# Changing an antibody Fv against a polymer-forming cytoskeletal protein

The target is a bacterial polymer-forming cytoskeletal protein: MSDVIVIDGDMTTFKPSFGAATVVVRPGRITASGKARVLGKLACVVGDETSVSVAGCMYSAGPYSIPGTGTLSIASLAANQQAGTCQTGSKKLLLKGGSFTARFTVSVPAMQPPPGPGSPIPDPTPTYSGSGSFVATDATVKAG

The starting Fv, numbered sequentially along each chain: VH: EVQLVESGGGLVQPGGSLRLSCAASGFDVDDYPMSWVRQAPGKGLEWVATIYHDGSEIYYLDSVKGRFTISRDSSKNTLYLQMNSLRAEDTAVYYCAPSNLLGFIYWGQGTLVTVSS VL: DIQMTQSPSSLSASVGDRVTITCKASQNIYNRLAWYQQKPGKAPKTLIYLANKLFTGVPSRFSGSGSGTDFTLTISSLQPEDFATYFCLQDLGYPWTFGQGTKVEIK

Predicted structure:
Amino acid sequence: MSDVIVIDGDMTTFKPSFGAATVVVRPGRITASGKARVLGKLACVVGDETSVSVAGCMYSAGPYSIPGTGTLSIASLAANQQAGTCQTGSKKLLLKGGSFTARFTVSVPAMQPPPGPGSPIPDPTPTYSGSGSFVATDATVKAG
Amino acid sequence: EVQLVESGGGLVQPGGSLRLSCAASGFDVDDYPMSWVRQAPGKGLEWVATIYHDGSEIYYLDSVKGRFTISRDSSKNTLYLQMNSLRAEDTAVYYCAPSNLLGFIYWGQGTLVTVSS
Amino acid sequence: DIQMTQSPSSLSASVGDRVTITCKASQNIYNRLAWYQQKPGKAPKTLIYLANKLFTGVPSRFSGSGSGTDFTLTISSLQPEDFATYFCLQDLGYPWTFGQGTKVEIK
Repeated sequence: MSDVIVIDGDMTTFKPSFGAATVVVRPGRITASGKARVLGKLACVVGDETSVSVAGCMYSAGPYSIPGTGTLSIASLAANQQAGTCQTGSKKLLLKGGSFTARFTVSVPAMQPPPGPGSPIPDPTPTYSGSGSFVATDATVKAG
Repeated sequence: EVQLVESGGGLVQPGGSLRLSCAASGFDVDDYPMSWVRQAPGKGLEWVATIYHDGSEIYYLDSVKGRFTISRDSSKNTLYLQMNSLRAEDTAVYYCAPSNLLGFIYWGQGTLVTVSS
Repeated sequence: DIQMTQSPSSLSASVGDRVTITCKASQNIYNRLAWYQQKPGKAPKTLIYLANKLFTGVPSRFSGSGSGTDFTLTISSLQPEDFATYFCLQDLGYPWTFGQGTKVEIK
């Protein structure tokens, strides 16, 4: 029932596959929005995942082999990443849990080399979906 | 932390078959396009095959199409190369590697395949 | 198919020398060019990806430059551990193709 709490400054990891896209990932970092502490550590709450943003990651996607860039973020939490009974204020505590859904938002599209004379063709896909997980700094801080 | 361990190489007669395995640890084979690269004794490197991370695309060197099959088993975190109708020119050390945007990021130590009478 | 031509095919150098290896593509490959180092009996090691980006743990004496069709690997001050064979790879389009290699030998 209990799981490790995500605290201020905890890291996130992202899997590099985002559907047809391959992303050169970098770890993210979550920032706690509230003041609540659990065993002296500043706890994150549901909603704090929106603070995770990793800009400037390179990607390619299928035929779009000339690299582009974009931003990694958290699209949605899994149910096991949200405390069932433990809250601070009106918000549930954020748990390590399993995998969250990640989003890669294209900034500079990857390009397809032209099949003949002409210009490279930009990737028309604005976002790609993937997954990631929290890396807990203190595995001893738990809640349900 | 990342390890790639190729196995299944050996001596085989022309026309024979071998299945190479590449056990990966420190990453999931579903996270990267996975490739086989070979090197004949005393020669340069030659790309052989790639399977995309989502299984959507598979590519082969022309000389191995129809004879070699790349596949993976996600539950075992293992890449395979089924090699049929082997020829003397297939003699090489075979490496597996995750690939694509960064080229070949990590390399195993290779497994030797010798095709001779 | 994209052909990759390395030059020279071999060279002799002394510790401390500046070494330059070139790789030419038969068509525009943009920045999709990687460099690898291989010692006898060993697997290749990644040095450079995307033409000029240094792979993690690779010493700063290695550098890559170029785009389009002409690419260069430079070792600013050759060390004893740098005597090896070097390969370029284009990874823009399948089949992915390597240069034939450049053997760097002790003088």

Every structure and binding outcome here is computed, and none is measured.

## Trial 1: heavy H53N/light F55H

Heavy H53, in CDR-H2, rests against target S17 and hydrogen-bonds to the backbone of target G19. Light F55, in CDR-L2, makes no lasting contact. How should these changes affect binding?

Prediction: Binding is expected to fall sharply. The variant cannot be placed reliably on the target, so contacts offer no explanation. The starting design remains the current lead.

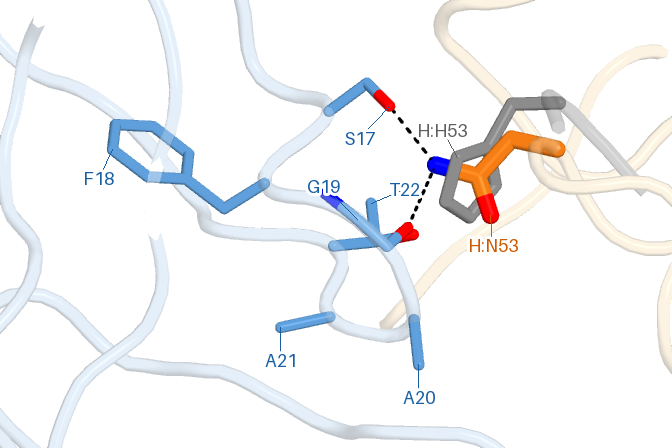
Heavy H53N beside target S17 to T22, with the old side chain gray, the new one orange and target residues blue. These views use one predicted model apiece and draw its polar contacts as dashes; the text goes by what most predictions agree on, which may be fewer bonds.

## Trial 2: heavy H53N/L102Q

The same histidine change comes with a polar replacement for heavy L102, which lies against target V24 from CDR-H3. Keep, cut or indifferent?

Prediction: Indifferent; predicted binding is about flat, and neither change is carried forward. Heavy N53 hydrogen-bonds to target S17 instead of G19, and heavy Q102 still meets target V24. Trading one hydrogen bond for another may come out even.

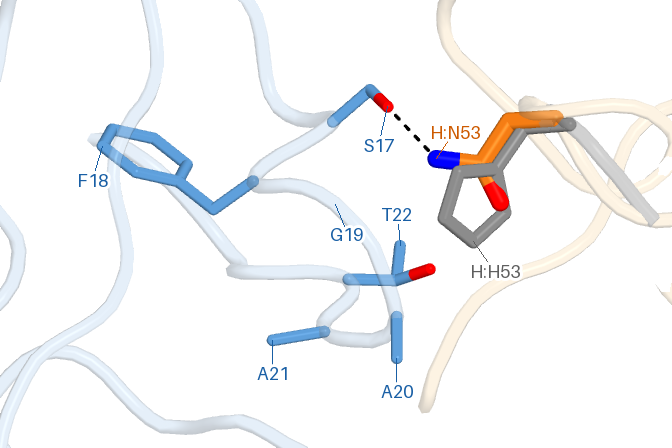
Heavy H53N with target S17, G19 and their neighbors.

## Trial 3: heavy D28E/H53N

Heavy D28, in CDR-H1, forms a salt bridge with target K15. Would lengthening this acid, while replacing the histidine beside target S17 and G19, strengthen the grip?

Prediction: No, the modelled grip is much weaker. No dependable pose emerges, and the loss cannot be assigned to either change.

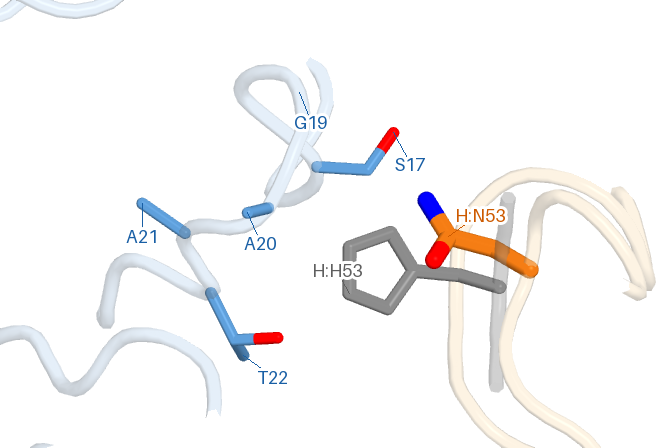
Heavy H53N laid onto the earlier design's pose, near target S17 and G19.

## Trial 4: heavy N100T/light L50V

Heavy N100, in CDR-H3, grazes target T22, while light L50, in CDR-L2, sits against target M58. What should two beta-branched replacements do?

Prediction: They are expected to diminish binding greatly. Neither holds a steady contact. Heavy Y32 and H53 gain contacts around target T22, but light K53 leaves target M58, light R32 loses its bond to target S65, and heavy D31 loses packing against target K15. Valine may be too short to reach the methionine.

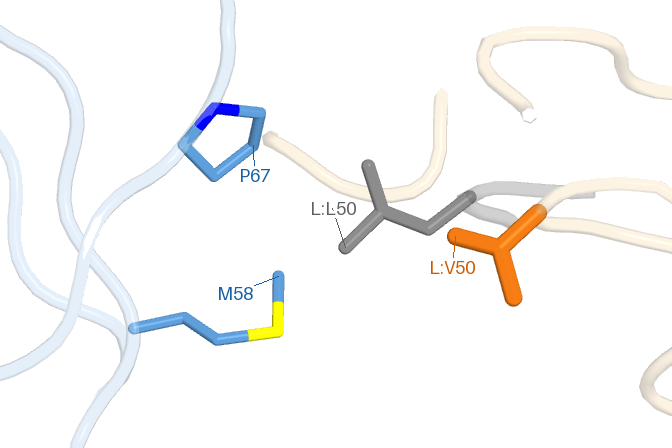
Light L50V beside target M58 and P67.

## Trial 5: heavy Y52M/light Y30R

Heavy Y52, in CDR-H2, brushes target G62. Light Y30, in CDR-L1, lies against target I66 and P120. Is replacing both tyrosines a keep or a cut?

Prediction: Cut; computed binding is far worse, and the pose is uncertain. Arginine may suit that nonpolar patch poorly, though its effect is not isolated.

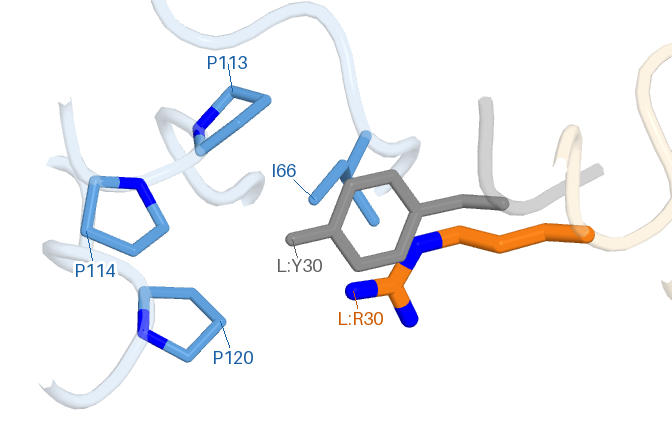
Light Y30R among target I66, P113, P114 and P120.

## Trial 6: heavy D31Y/light Y30D

Heavy D31, in CDR-H1, touches target K15 and P16 and pairs with the lysine's charge. Light Y30 covers target I66 and P120. Would swapping acid and aromatic tighten the hold?

Prediction: No, the predicted hold weakens greatly. There is no trustworthy pose, but putting a charge against nonpolar side chains is a plausible cost.

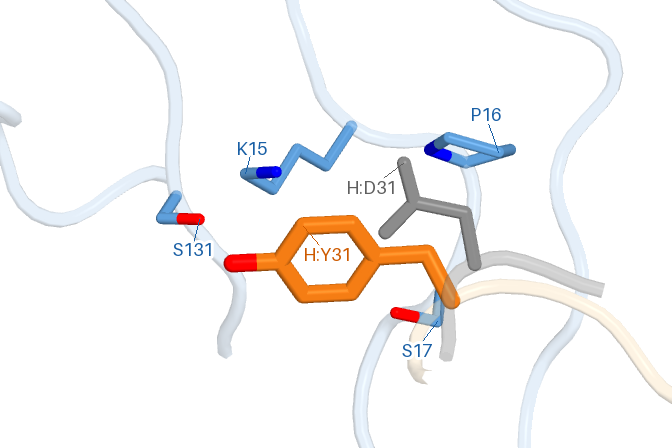
Heavy D31Y laid onto the earlier design's pose, near target K15, P16 and S17.

## Trial 7: heavy D28E/Y52R

Heavy D28 pairs with target K15, and heavy Y52 just reaches target G62. What is the expected effect of glutamate and arginine here?

Prediction: Binding is expected to improve, making this the current lead. Heavy E28 only skims target K15, heavy R52 lightly touches target A20, T22 and G62, and heavy H53 gains a hydrogen bond to target T22. A better-seated CDR-H2 may outweigh the lost salt bridge.

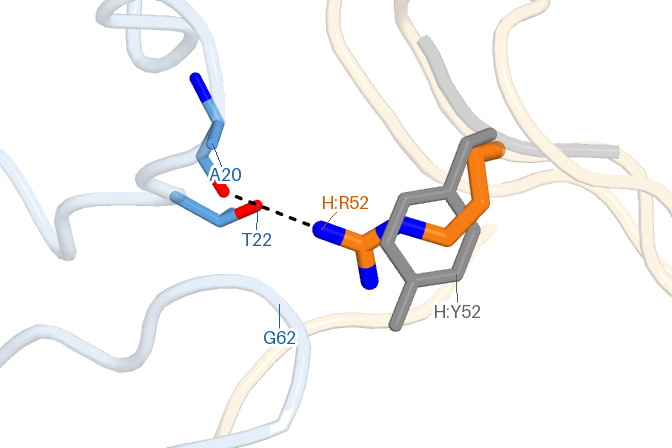
Heavy Y52R with target A20, T22 and G62.

## Trial 8: heavy D31E/P33Q

In CDR-H1, heavy D31 rests on target K15 and P16, and heavy P33 grazes target T22. What is the call on two longer side chains?

Prediction: Cut; modelled binding drops far below the current lead. Heavy E31 makes only glancing contacts, heavy Q33 has no stable partner, and light Y30 slips off target P120. The acid's charge is preserved, so the cause may be fit or loop shape.

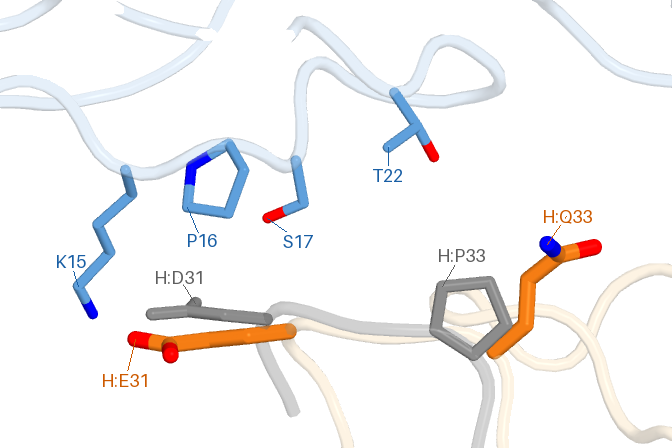
Heavy D31E/P33Q near target K15, P16, S17 and T22.

## Trial 9: heavy N100T/light N31D

Heavy N100 skims target T22 and V24, and light N31, in CDR-L1, skims target P67. Would threonine and aspartate strengthen the grip?

Prediction: No, the computed grip weakens. Heavy T100 settles against target T22, while light D31 stays at the edge of target P67. These contacts do not explain the decline.

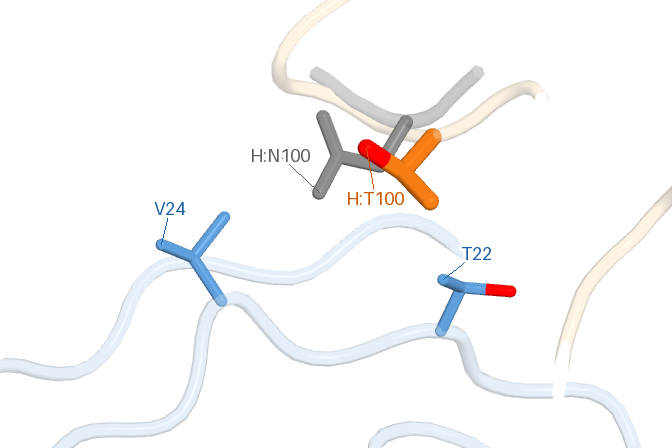
Heavy N100T beside target T22 and V24.

## Trial 10: heavy D31V/light N31V

Heavy D31 contacts target K15 and P16, while light N31 brushes target P67. How should valine at both positions affect binding?

Prediction: A large loss is expected. Each valine meets its neighboring proline, but heavy V31 lacks the contact with target K15, and heavy H53 loses its bond to target T22. The added nonpolar contact apparently cannot compensate.

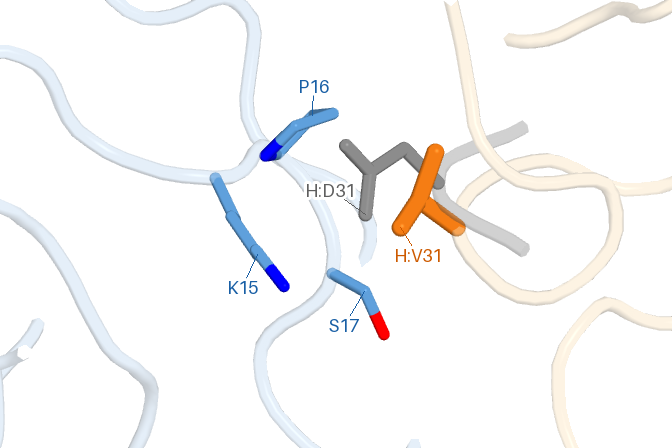
Heavy D31V with target K15, P16 and S17.

## Trial 11: heavy D31S/light Y30F

Heavy D31, against target K15 and P16, becomes smaller and neutral. Light Y30, against target I66 and P120, sheds its hydroxyl. Keep, cut or indifferent?

Prediction: Cut; predicted binding is much worse. With no reliable placement, it is unclear whether the acid, the hydroxyl or both matter.

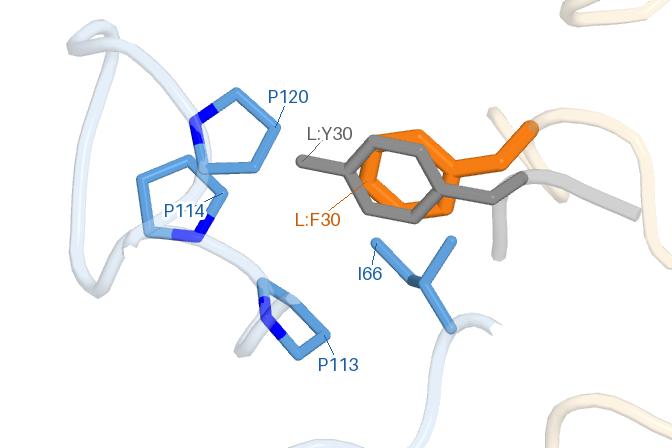
Light Y30F near target I66, P113, P114 and P120.

## Trial 12: heavy P33H/light K53Y

Heavy P33 just reaches target T22, and light K53, in CDR-L2, has no steady partner in the current lead. Would two aromatic side chains improve the hold?

Prediction: Yes, modelled binding strengthens, and both changes join the current lead. Heavy H33 still only grazes target T22, and light Y53 makes no lasting contact. Heavy H53 trades its bond to target T22 for packing, while heavy L101 leaves target P67. The contacts give no clear reason for the gain.

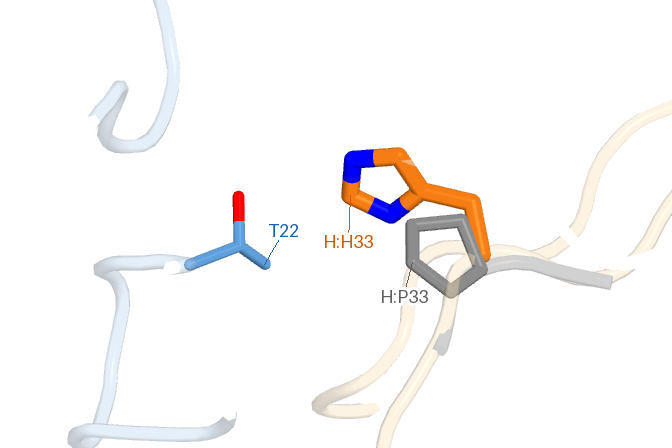
Heavy P33H beside target T22.

## Trial 13: heavy Y32M/light L92F

Heavy Y32, in CDR-H1, leans on target P16. Light L92, in CDR-L3, touches target S65 and P113, and its backbone hydrogen-bonds to that serine. What should these replacements do?

Prediction: They are expected to reduce binding sharply. The pose is unresolved, but losing a ring against proline or crowding the serine could each contribute.

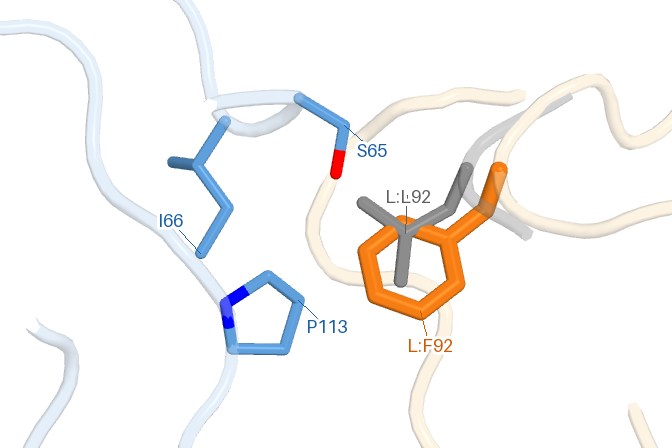
Light L92F with target S65, I66 and P113.

## Trial 14: heavy H53T/light R32K

Heavy H53 now contacts target S17, A20 and T22 and bonds to the target backbone at G19 and A21. Light R32, in CDR-L1, bonds to the backbone of target S65 and lies on target P67. Keep these changes or cut them?

Prediction: Cut; computed binding worsens. Both new residues touch only lightly, and light L92 loses packing against target S65, although heavy D31 and L101 regain packing on target K15 and P67, respectively. The shorter side chains probably miss the backbone hydrogen bonds.

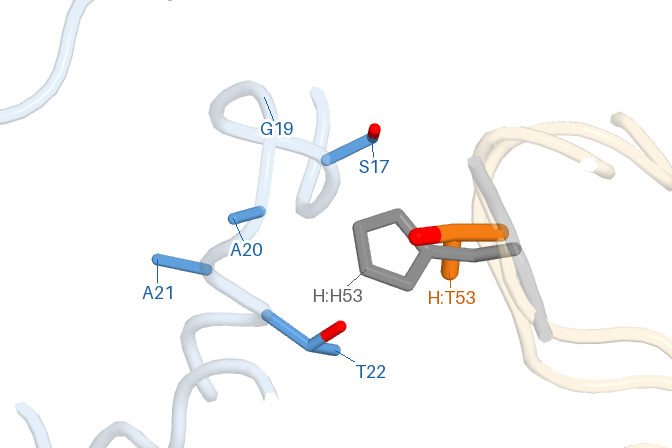
Heavy H53T near target S17, G19, A21 and T22.

## Trial 15: heavy D31N/H53K

Heavy D31 forms a salt bridge with target K15 and touches target P16, while heavy H53 bonds to target G19 and A21. Would a more positive pair grip harder?

Prediction: No, the predicted grip is far weaker, with no convincing pose. Lysine cannot accept hydrogen bonds through its side chain as histidine can, which may be part of the cost.

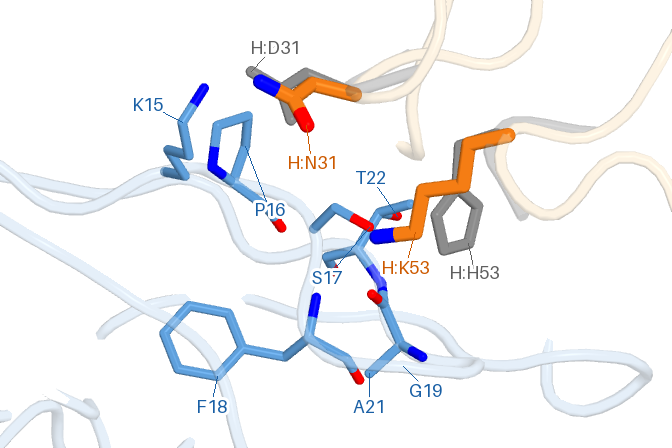
Heavy D31N/H53K laid onto the earlier design's pose, near target K15, P16, S17 and G19.

## Trial 16: heavy H53N/L102Q

The pair from trial 2 returns, now on a design carrying four other changes. Heavy H53 lies along the target stretch from S17 to T22, and heavy L102 meets target V24. What effect is expected?

Prediction: Binding is expected to improve, and this becomes the current lead. Heavy N53 hydrogen-bonds to target S17 and the target backbone at G19 and A21, and touches target T22. Heavy Q102 stays on target V24.

Nearby, the backbone of heavy D30 bonds to target S17, heavy D54 meets target G19, and heavy L101 regains target P67, though heavy D31 loses its salt bridge. The earlier changes may position the asparagine's amide, both a donor and an acceptor, to reach more partners.

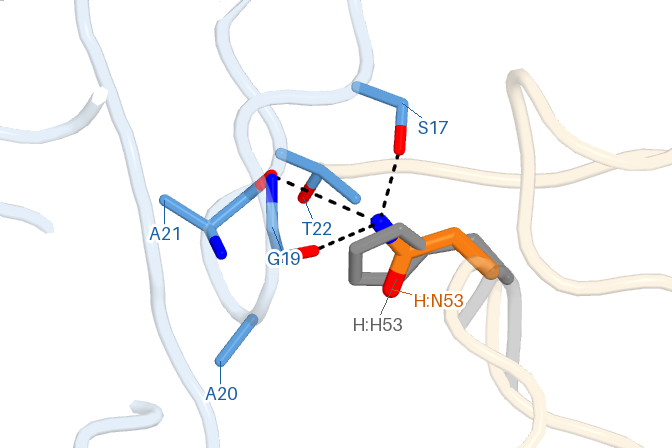
Heavy H53N with target S17, G19, A20, A21 and T22.

## Trial 17: light R32F/L92I

Both residues hydrogen-bond to target S65, with light R32 also touching target P67 and light L92 touching target P113. Keep, cut or indifferent?

Prediction: Cut; modelled binding is much worse, and the placement is unreliable. Phenylalanine cannot reproduce arginine's side-chain hydrogen bond, a possible cause that the paired change leaves unproven.

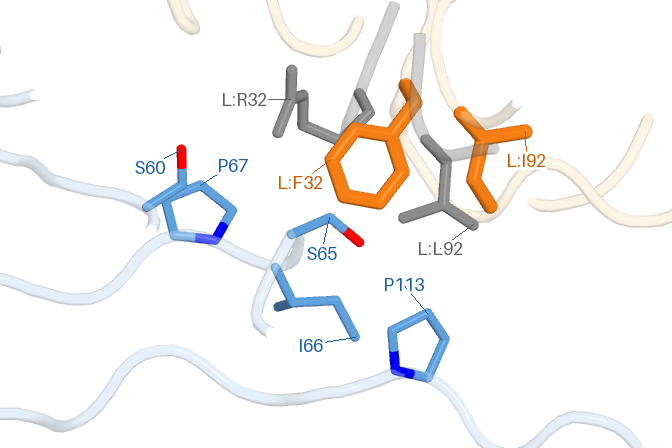
Light R32F/L92I near target S65, I66, P67 and P113.

## The final design

The best design comes from trial 16 and is predicted to bind far better than the start. It carries heavy D28E/P33H/Y52R/H53N/L102Q and light K53Y.

Its sequence: VH: EVQLVESGGGLVQPGGSLRLSCAASGFEVDDYHMSWVRQAPGKGLEWVATIRNDGSEIYYLDSVKGRFTISRDSSKNTLYLQMNSLRAEDTAVYYCAPSNLQGFIYWGQGTLVTVSS VL: DIQMTQSPSSLSASVGDRVTITCKASQNIYNRLAWYQQKPGKAPKTLIYLANYLFTGVPSRFSGSGSGTDFTLTISSLQPEDFATYFCLQDLGYPWTFGQGTKVEIK

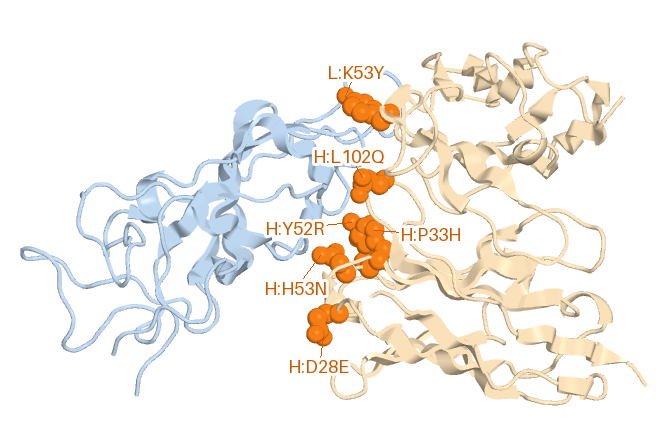
The final complex, with the target pale blue, the binder pale orange and side chains that differ from the start as orange spheres.

## What this target wants

Along target S17 to T22, the predictions favor a hydrogen-bonding side chain at heavy 53: histidine or, in the final setting, asparagine. Heavy R52 adds a bond to the backbone of target G62. Context matters, since heavy H53N/L102Q is neutral on one background and helpful on another.

Nonpolar contact centers on heavy L101, never changed here, which spans target V24, M58, Y59, S60 and P67. Light L50 and Y53 cover target M58 in the final model, while heavy 102 can meet target V24 with leucine or glutamine. Around target S65 to P67, the predictions favor keeping aromatic light Y30, the long hydrogen-bond donor light R32, and aliphatic light L92.

They also favor aspartate at heavy 31 and tyrosine at heavy 32 against target P16, although salt bridges to target K15 appear dispensable. Every trial replacing either residue, or light Y30, N31, R32, L50 or L92, or heavy N100, lowers predicted binding. Those changes always come in pairs, so individual blame is uncertain, but the predictions favor avoiding even conservative swaps at these positions.